Reshaping a nanobody against Ligilactobacillus thioredoxin

A tryptophan sits just ahead of the redox-active cysteine pair of Ligilactobacillus thioredoxin, offering a broad aromatic surface to the nanobody studied here. All the structures and binding effects described below were computed, and none was measured.

Target sequence: MNSETFAHKTAQGLVLVDFYADWCGPCKLLAPVLKTLEQEFGEQIKFVKVDVQQDQDLAVANNVMSIPTMLLFVDGVAKEKLTGYKHLADMRQYLTSKLEQYS

Starting nanobody: EVQLVESGGGLVQAGGSLRLSCAASGRTSGIKRVGWFRQAPGKERTFVARIEWSDGSTYYADSVKGRFTISRDNAKNTVYLQMNSLKPEDTAIYYCAALRYLTPYQYTLYWGQGTQVTVSS

The two are predicted to dock like this:
């Protein structure tokens, strides 16, 4: 994914961006968590994944220094950063709260 | 933190060989995996090979199996990529990357600056 496509995908609404690599164990643990959350929140929150192996410049530009890292974009602006694996229940509570905060 | 420096790139004729080095310095004790990636002009960066630090297991992209060998020298904190039977399609910038254990939930990712490999016919 190039920078123009990334800007377009994050430009509007709530977008949760996952910075990952496929050879990263905690990233593999987070993947099914995010798949479940996308099923629950996908009509209200857009889910985007960035493979840092392919898109190193995007990771650098967004100040991502460890993986997995999630950024919450609100109308094109990164408002929140979550570093490391998070359990499903914690993420569900987090996203519910952010929908209330930014809707 | 961890610094990665690639070397060994250059111009070589098809059928030739090169050996790339990735020297790691700094806080290297937590490194779990080191890999080589490459990026041809106008294309995405792709996996080439990786080595697991704990047991020395190696993994290769299908396009390089049988031609490339990844290895390490723990005494020098250096990972090598021996590239044999080089083809023009192997032309790319080759990047070294390392994953260092931070917690059970989080790795730190480091990249080198890359080294150019050019294979002429």
């Amino acid at each position: 994914m190039n920078s123009e496509t990334f800007a377009h995908k994050t430009a509007q609404g709530l977008v949760l961006v996952d910075f990952y690599a496929d050879w990263c164990g905690p990233c593999k643990l987070l993947a099914p968590v995010l798949k479940t959350l996308e099923q629950e929140f996908g009509e209200q929150i857009k889910f985007v994944k960035v493979d840092v192996q392919q898109d190193q410049d995007l990771a650098v530009a967004n100040n991502v220094m460890s993986i997995p890292t999630m950024l919450l974009f609100v109308d094109g602006v990164a408002k929140e950063k979550l570093t490391g694996y998070k359990h499903l229940a914690d993420m569900r509570q987090y996203l519910t709260s952010k929908l209330e905060q930014y809707s | 933190e961890v610094q990665l420096v690639e070397s060994g790139g250059g111009l070589v004729q098809a059928g030739g060989s090169l050996r790339l080095s990735c020297a790691a310095s700094g806080r290297t004790s937590g490194i779990k995996r080191v890999g080589w990636f490459r990026q041809a002009p106008g294309k995405e960066r792709t996996f080439v090979a990786r080595i697991e630090w704990s047991d020395g297991s190696t993994y290769y992209a299908d396009s390089v199996k049988g031609r490339f060998t990844i290895s390490r020298d723990n005494a020098k904190n250096t990972v090598y990529l021996q590239m044999n039977s080089l083809k023009p399609e192997d032309t790319a910038i080759y990047y070294c990357a390392a994953l260092r254990y931070l917690t059970p939930y989080q790795y730190t990712l480091y990249w080198g600056q890359g080294t150019q490999v050019t294979v002429s016919s």

Residues are numbered sequentially along each chain, without an antibody numbering scheme. In the starting model, the target's W23 was surrounded by the binder's R33, F37, R50, A97 and L99. The binder's CDR3 loop formed backbone hydrogen bonds with target I67 and Y85, while its framework met target Q53, Q54 and Q56. Each design was built on, and compared with, the best one so far, called the incumbent.

With R33->P + R50->V, in CDR1 and CDR2, predicted binding was reduced. Both arginines had packed against the target's W23, and R33 had also hydrogen-bonded to its backbone. Proline and valine are short and have no side-chain donor, which may explain the loss, but the variant could not be placed reliably.

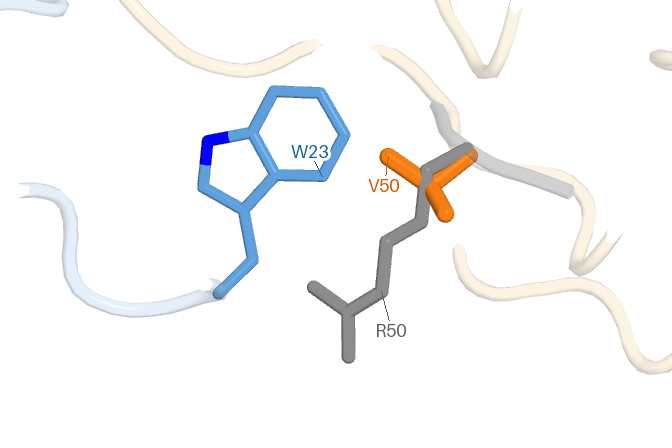
The R50->V change near target W23, with the variant laid onto the earlier pose; in close-ups the old side chain is gray, the new one orange and target residues blue. Only one of the repeated predictions is pictured each time, with dashes for its possible hydrogen bonds; the text goes by what most predictions agree on, which may be fewer bonds.

The pair R33->N + R50->D came out behind in the prediction. These replacements are polar, but lack the length and positive charge of the arginines that had flanked target W23. No dependable pose emerged, and neither change could be blamed alone.

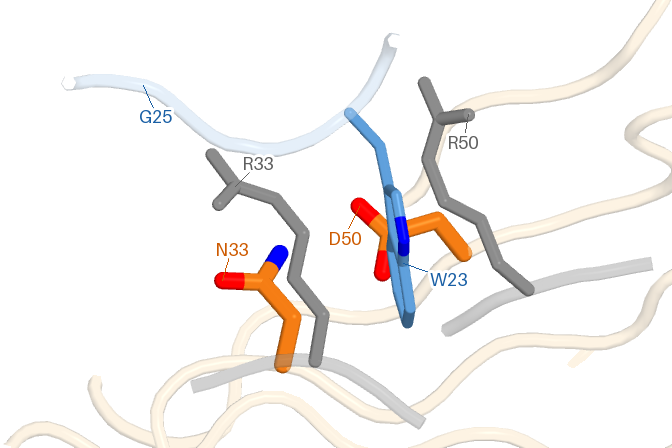
R33->N + R50->D near target W23 and G25.

R33->K was predicted to boost binding greatly, and this design became the incumbent. Lysine kept both the packing on target W23 and the hydrogen bond to its backbone, while binder Q106 lost its packing on target S66 and T83. The contacts do not explain so large a gain, though a slimmer cation may fit the spot more easily.

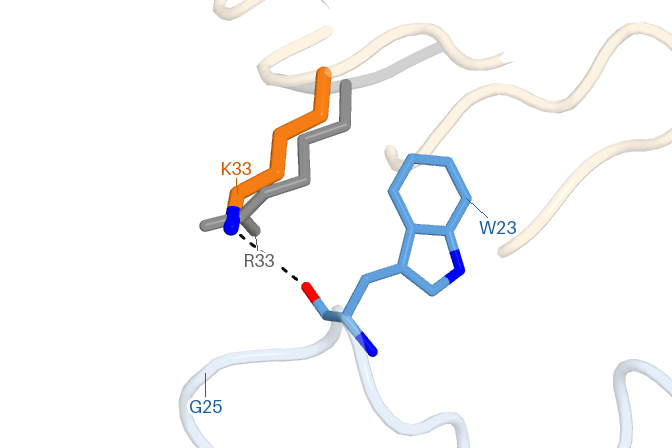
R33->K beside target W23 and G25.

Y107->E, in CDR3, came out far ahead in the prediction and was carried forward. Like tyrosine, glutamate packed on target P26 and made a backbone hydrogen bond with I67, but it also reached C24. The target's G25 and P26 lie at the start of a helix, where negative charge is generally welcome, so the carboxylate may have contributed.

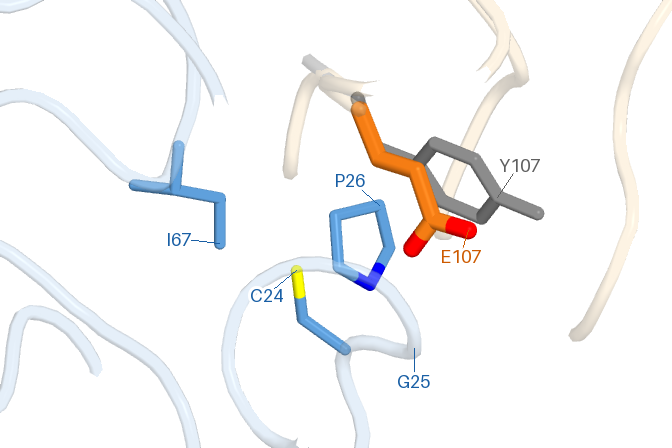
Y107->E among target C24, G25, P26 and I67.

The predicted effect of Y105->M + E107->I was negative. Methionine retained the contacts with target Y85 and traded G84 for L29. Isoleucine kept the glutamate's contacts and added packing on target I67, while binder L99 lost touch with target C24. The new hydrophobic contacts apparently failed to compensate for removing the aromatic ring, the charge, or both.

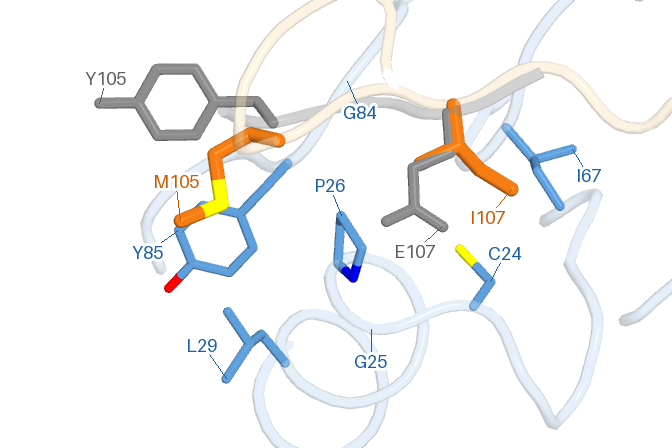
Y105->M + E107->I near target C24, P26, L29, I67 and Y85.

V34->W, in CDR1, was inferior by the score. Old and new residues alike only grazed target W23, so the contacts offer no explanation. This position usually faces into the nanobody, where a bulky ring could disturb the neighbouring K33.

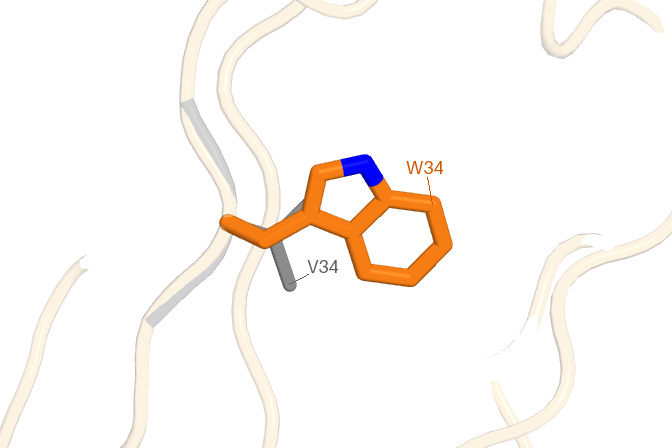
V34->W, with no target residue close enough to be drawn.

Predicted binding was improved by A97->I + L109->P, and both CDR3 changes joined the incumbent. The alanine and leucine had by then both been resting on target W23. Isoleucine instead packed on target Q53, and proline on V52 and I67. Elsewhere, binder R50 gained a salt bridge with target D22 and binder W111 a hydrogen bond to the backbone of target V52, while binder F37 left W23. The interface seems to have settled into a better fit, though the credit cannot be divided between the changes.

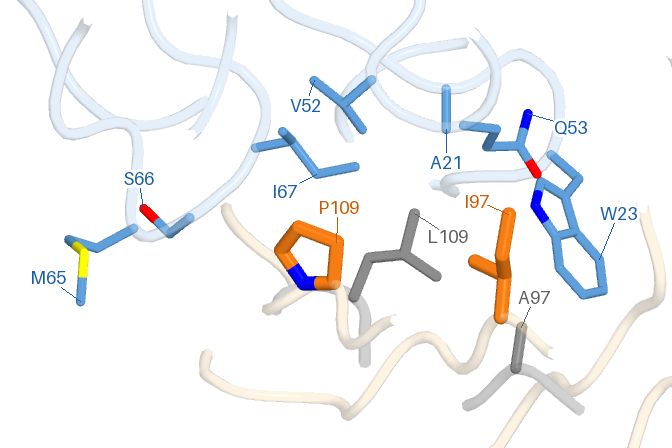
A97->I + L109->P near target W23, V52, Q53 and I67.

The design with G35->D + R50->V fell far behind in the prediction, and its pose was uncertain. G35, in CDR1, had hardly met target W23, whereas R50 had packed on it and paired with target D22. Valine cannot form that salt bridge, and a new aspartate near D22 might be repelled.

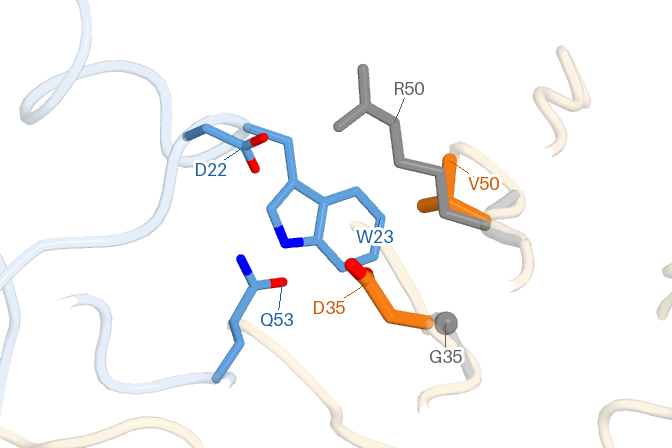
G35->D + R50->V near target D22, W23 and Q53, with the variant laid onto the earlier pose.

K33->P + L102->F was predicted to diminish binding sharply. L102, in CDR3, had merely brushed target S66, while K33 had both packed on target W23 and bonded to its backbone. Losing the lysine is a plausible cause, but without a trustworthy pose or separate tests the phenylalanine could not be cleared.

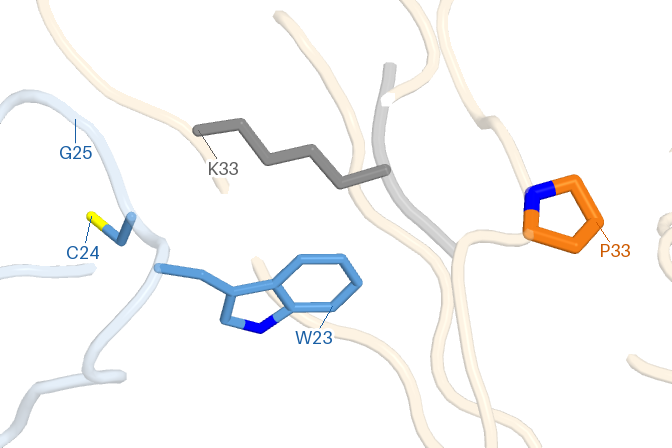
K33->P near target W23, C24 and G25, with the variant laid onto the earlier pose.

With E107->T, predicted binding was greatly reduced. Threonine kept the contacts with target P26 and I67, and even added a hydrogen bond to the I67 backbone, but it did not reach C24. The salt bridge from binder R50 to target D22 also disappeared. An extra hydrogen bond was seemingly a poor substitute for glutamate's reach and charge.

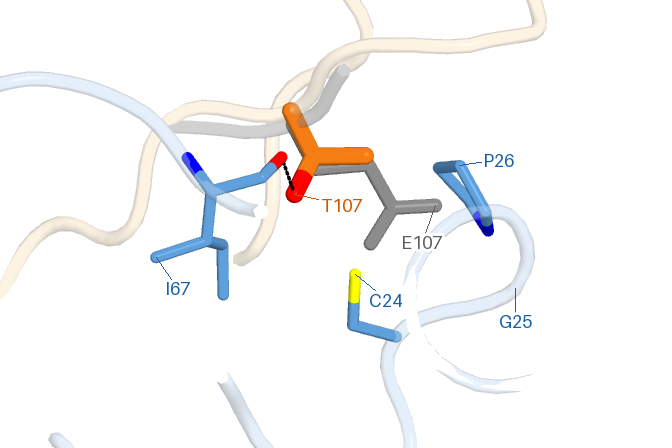
E107->T among target C24, G25, P26 and I67.

Q106->M left predicted binding essentially unchanged, so glutamine stayed. Methionine gave up the hydrogen bond to target S66, kept the packing there and added packing on G84. Polar and nonpolar side chains of similar length appeared to serve about equally well at this CDR3 position.

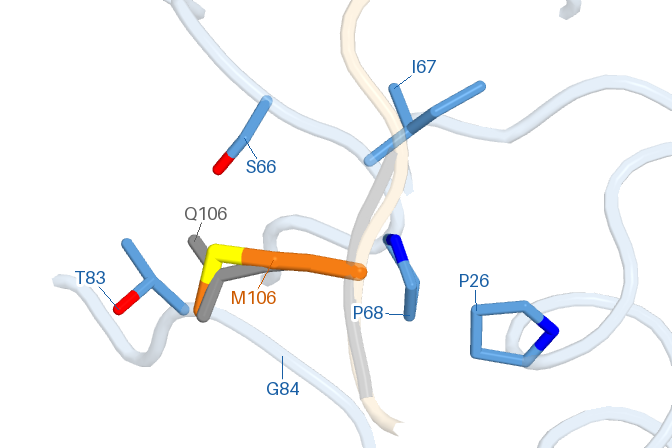
Q106->M near target S66, T83 and G84.

For R50->K + E107->K, the predicted effect was strongly negative. K50 still packed on target W23 but made no salt bridge with D22, and binder W111 lost contact with target A59. K107 reproduced the glutamate's contacts with target C24, P26 and I67. If that position was responsible, reversed charge is a likelier reason than lost packing.

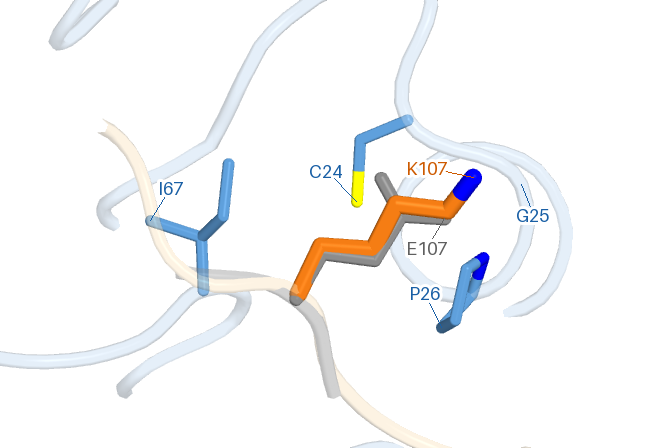
E107->K among target C24, G25, P26 and I67.

V34->T made no appreciable difference to predicted binding and was not kept. Threonine resembles valine in shape and stayed just as marginal to target W23, although binder R45 gained a backbone hydrogen bond to target Q54. Set beside the tryptophan result, this suggests that size mattered more than polarity here.

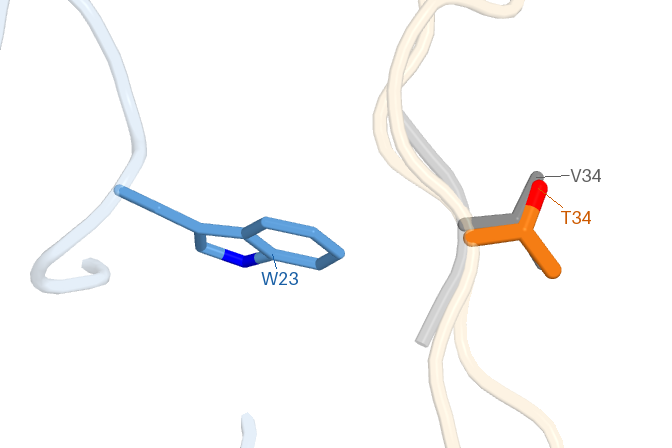
V34->T near target W23.

G35->R was far inferior by the score. Where glycine had scarcely touched the target, arginine packed on W23, hydrogen-bonded to Q53 and formed a salt bridge with D22. However, binder R50 lost its own bridge to D22, and binder R45 its hydrogen bond to target Q56. The newcomer probably crowded an already occupied space, gaining contacts at its neighbours' expense.

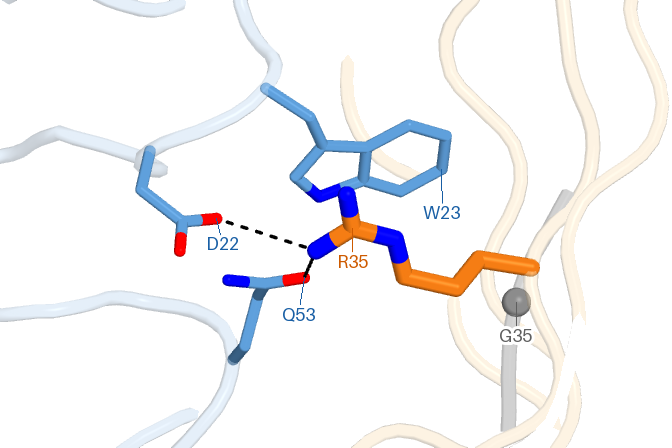
G35->R among target D22, W23 and Q53.

With R50->K alone, predicted binding was about the same, and arginine was retained. Lysine preserved both the salt bridge with target D22 and the packing on W23, so either long cation seemed adequate. This points to E107->K as the main cause of the loss when the two changes were combined.

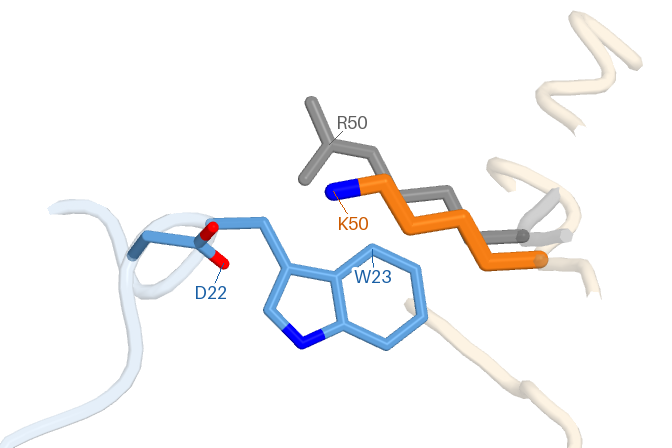
R50->K beside target D22 and W23.

E107->Y, which restored the starting residue, was predicted to weaken binding greatly. The nanobody adopted a different pose. Instead of meeting target C24, P26 and I67, tyrosine packed on Q56, V60 and M65 and hydrogen-bonded to Q56 and the backbones of V64 and M65. Glutamate may therefore have helped hold CDR3 in place beside the active site.

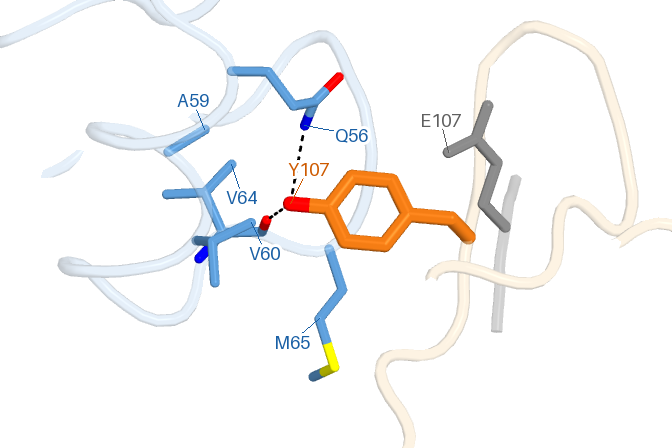
E107->Y near target Q56, V60, V64 and M65, with the old binder laid onto the new pose.

The best design overall carried R33->K + A97->I + Y107->E + L109->P. It came out far ahead of the start in the prediction, with a confidently modelled interface.

Final nanobody: EVQLVESGGGLVQAGGSLRLSCAASGRTSGIKKVGWFRQAPGKERTFVARIEWSDGSTYYADSVKGRFTISRDNAKNTVYLQMNSLKPEDTAIYYCIALRYLTPYQETPYWGQGTQVTVSS

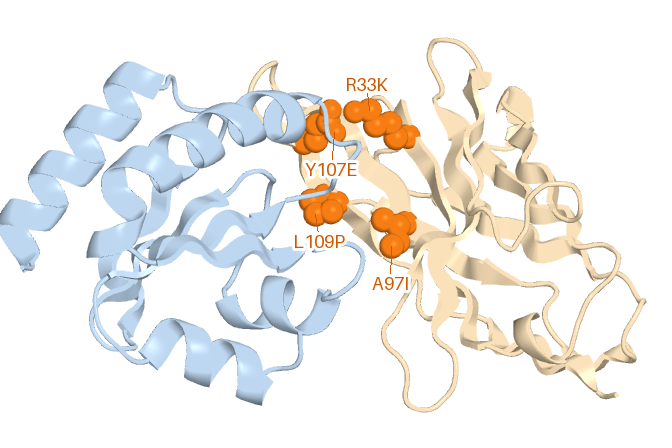
The whole final complex, with the target pale blue, the binder pale orange and the side chains that differ from the start as orange spheres.

The predictions favor long, positively charged side chains around the target's W23: lysine at binder position 33, reaching the tryptophan's backbone, and arginine or lysine at 50, pairing with target D22. At binder position 107, beside target C24 and P26, they favor glutamate over every alternative tried, probably for its charge as well as its length. Binder I97 and P109 were favored as a pair, supplying nonpolar surface against target Q53, V52 and I67. The modelled interface also rested on backbone hydrogen bonds from binder Y105 and E107 to target Y85 and I67, and on binder F37, R45, L99 and W111, which were never varied.

Binder position 106 tolerated methionine, and 34 threonine. The predictions argue against bulk at 34, against charged replacements for G35, and against short side chains at 33 and 50, although the latter were tested only in paired changes. New contacts were no guarantee of better predicted binding, particularly when they displaced existing ones.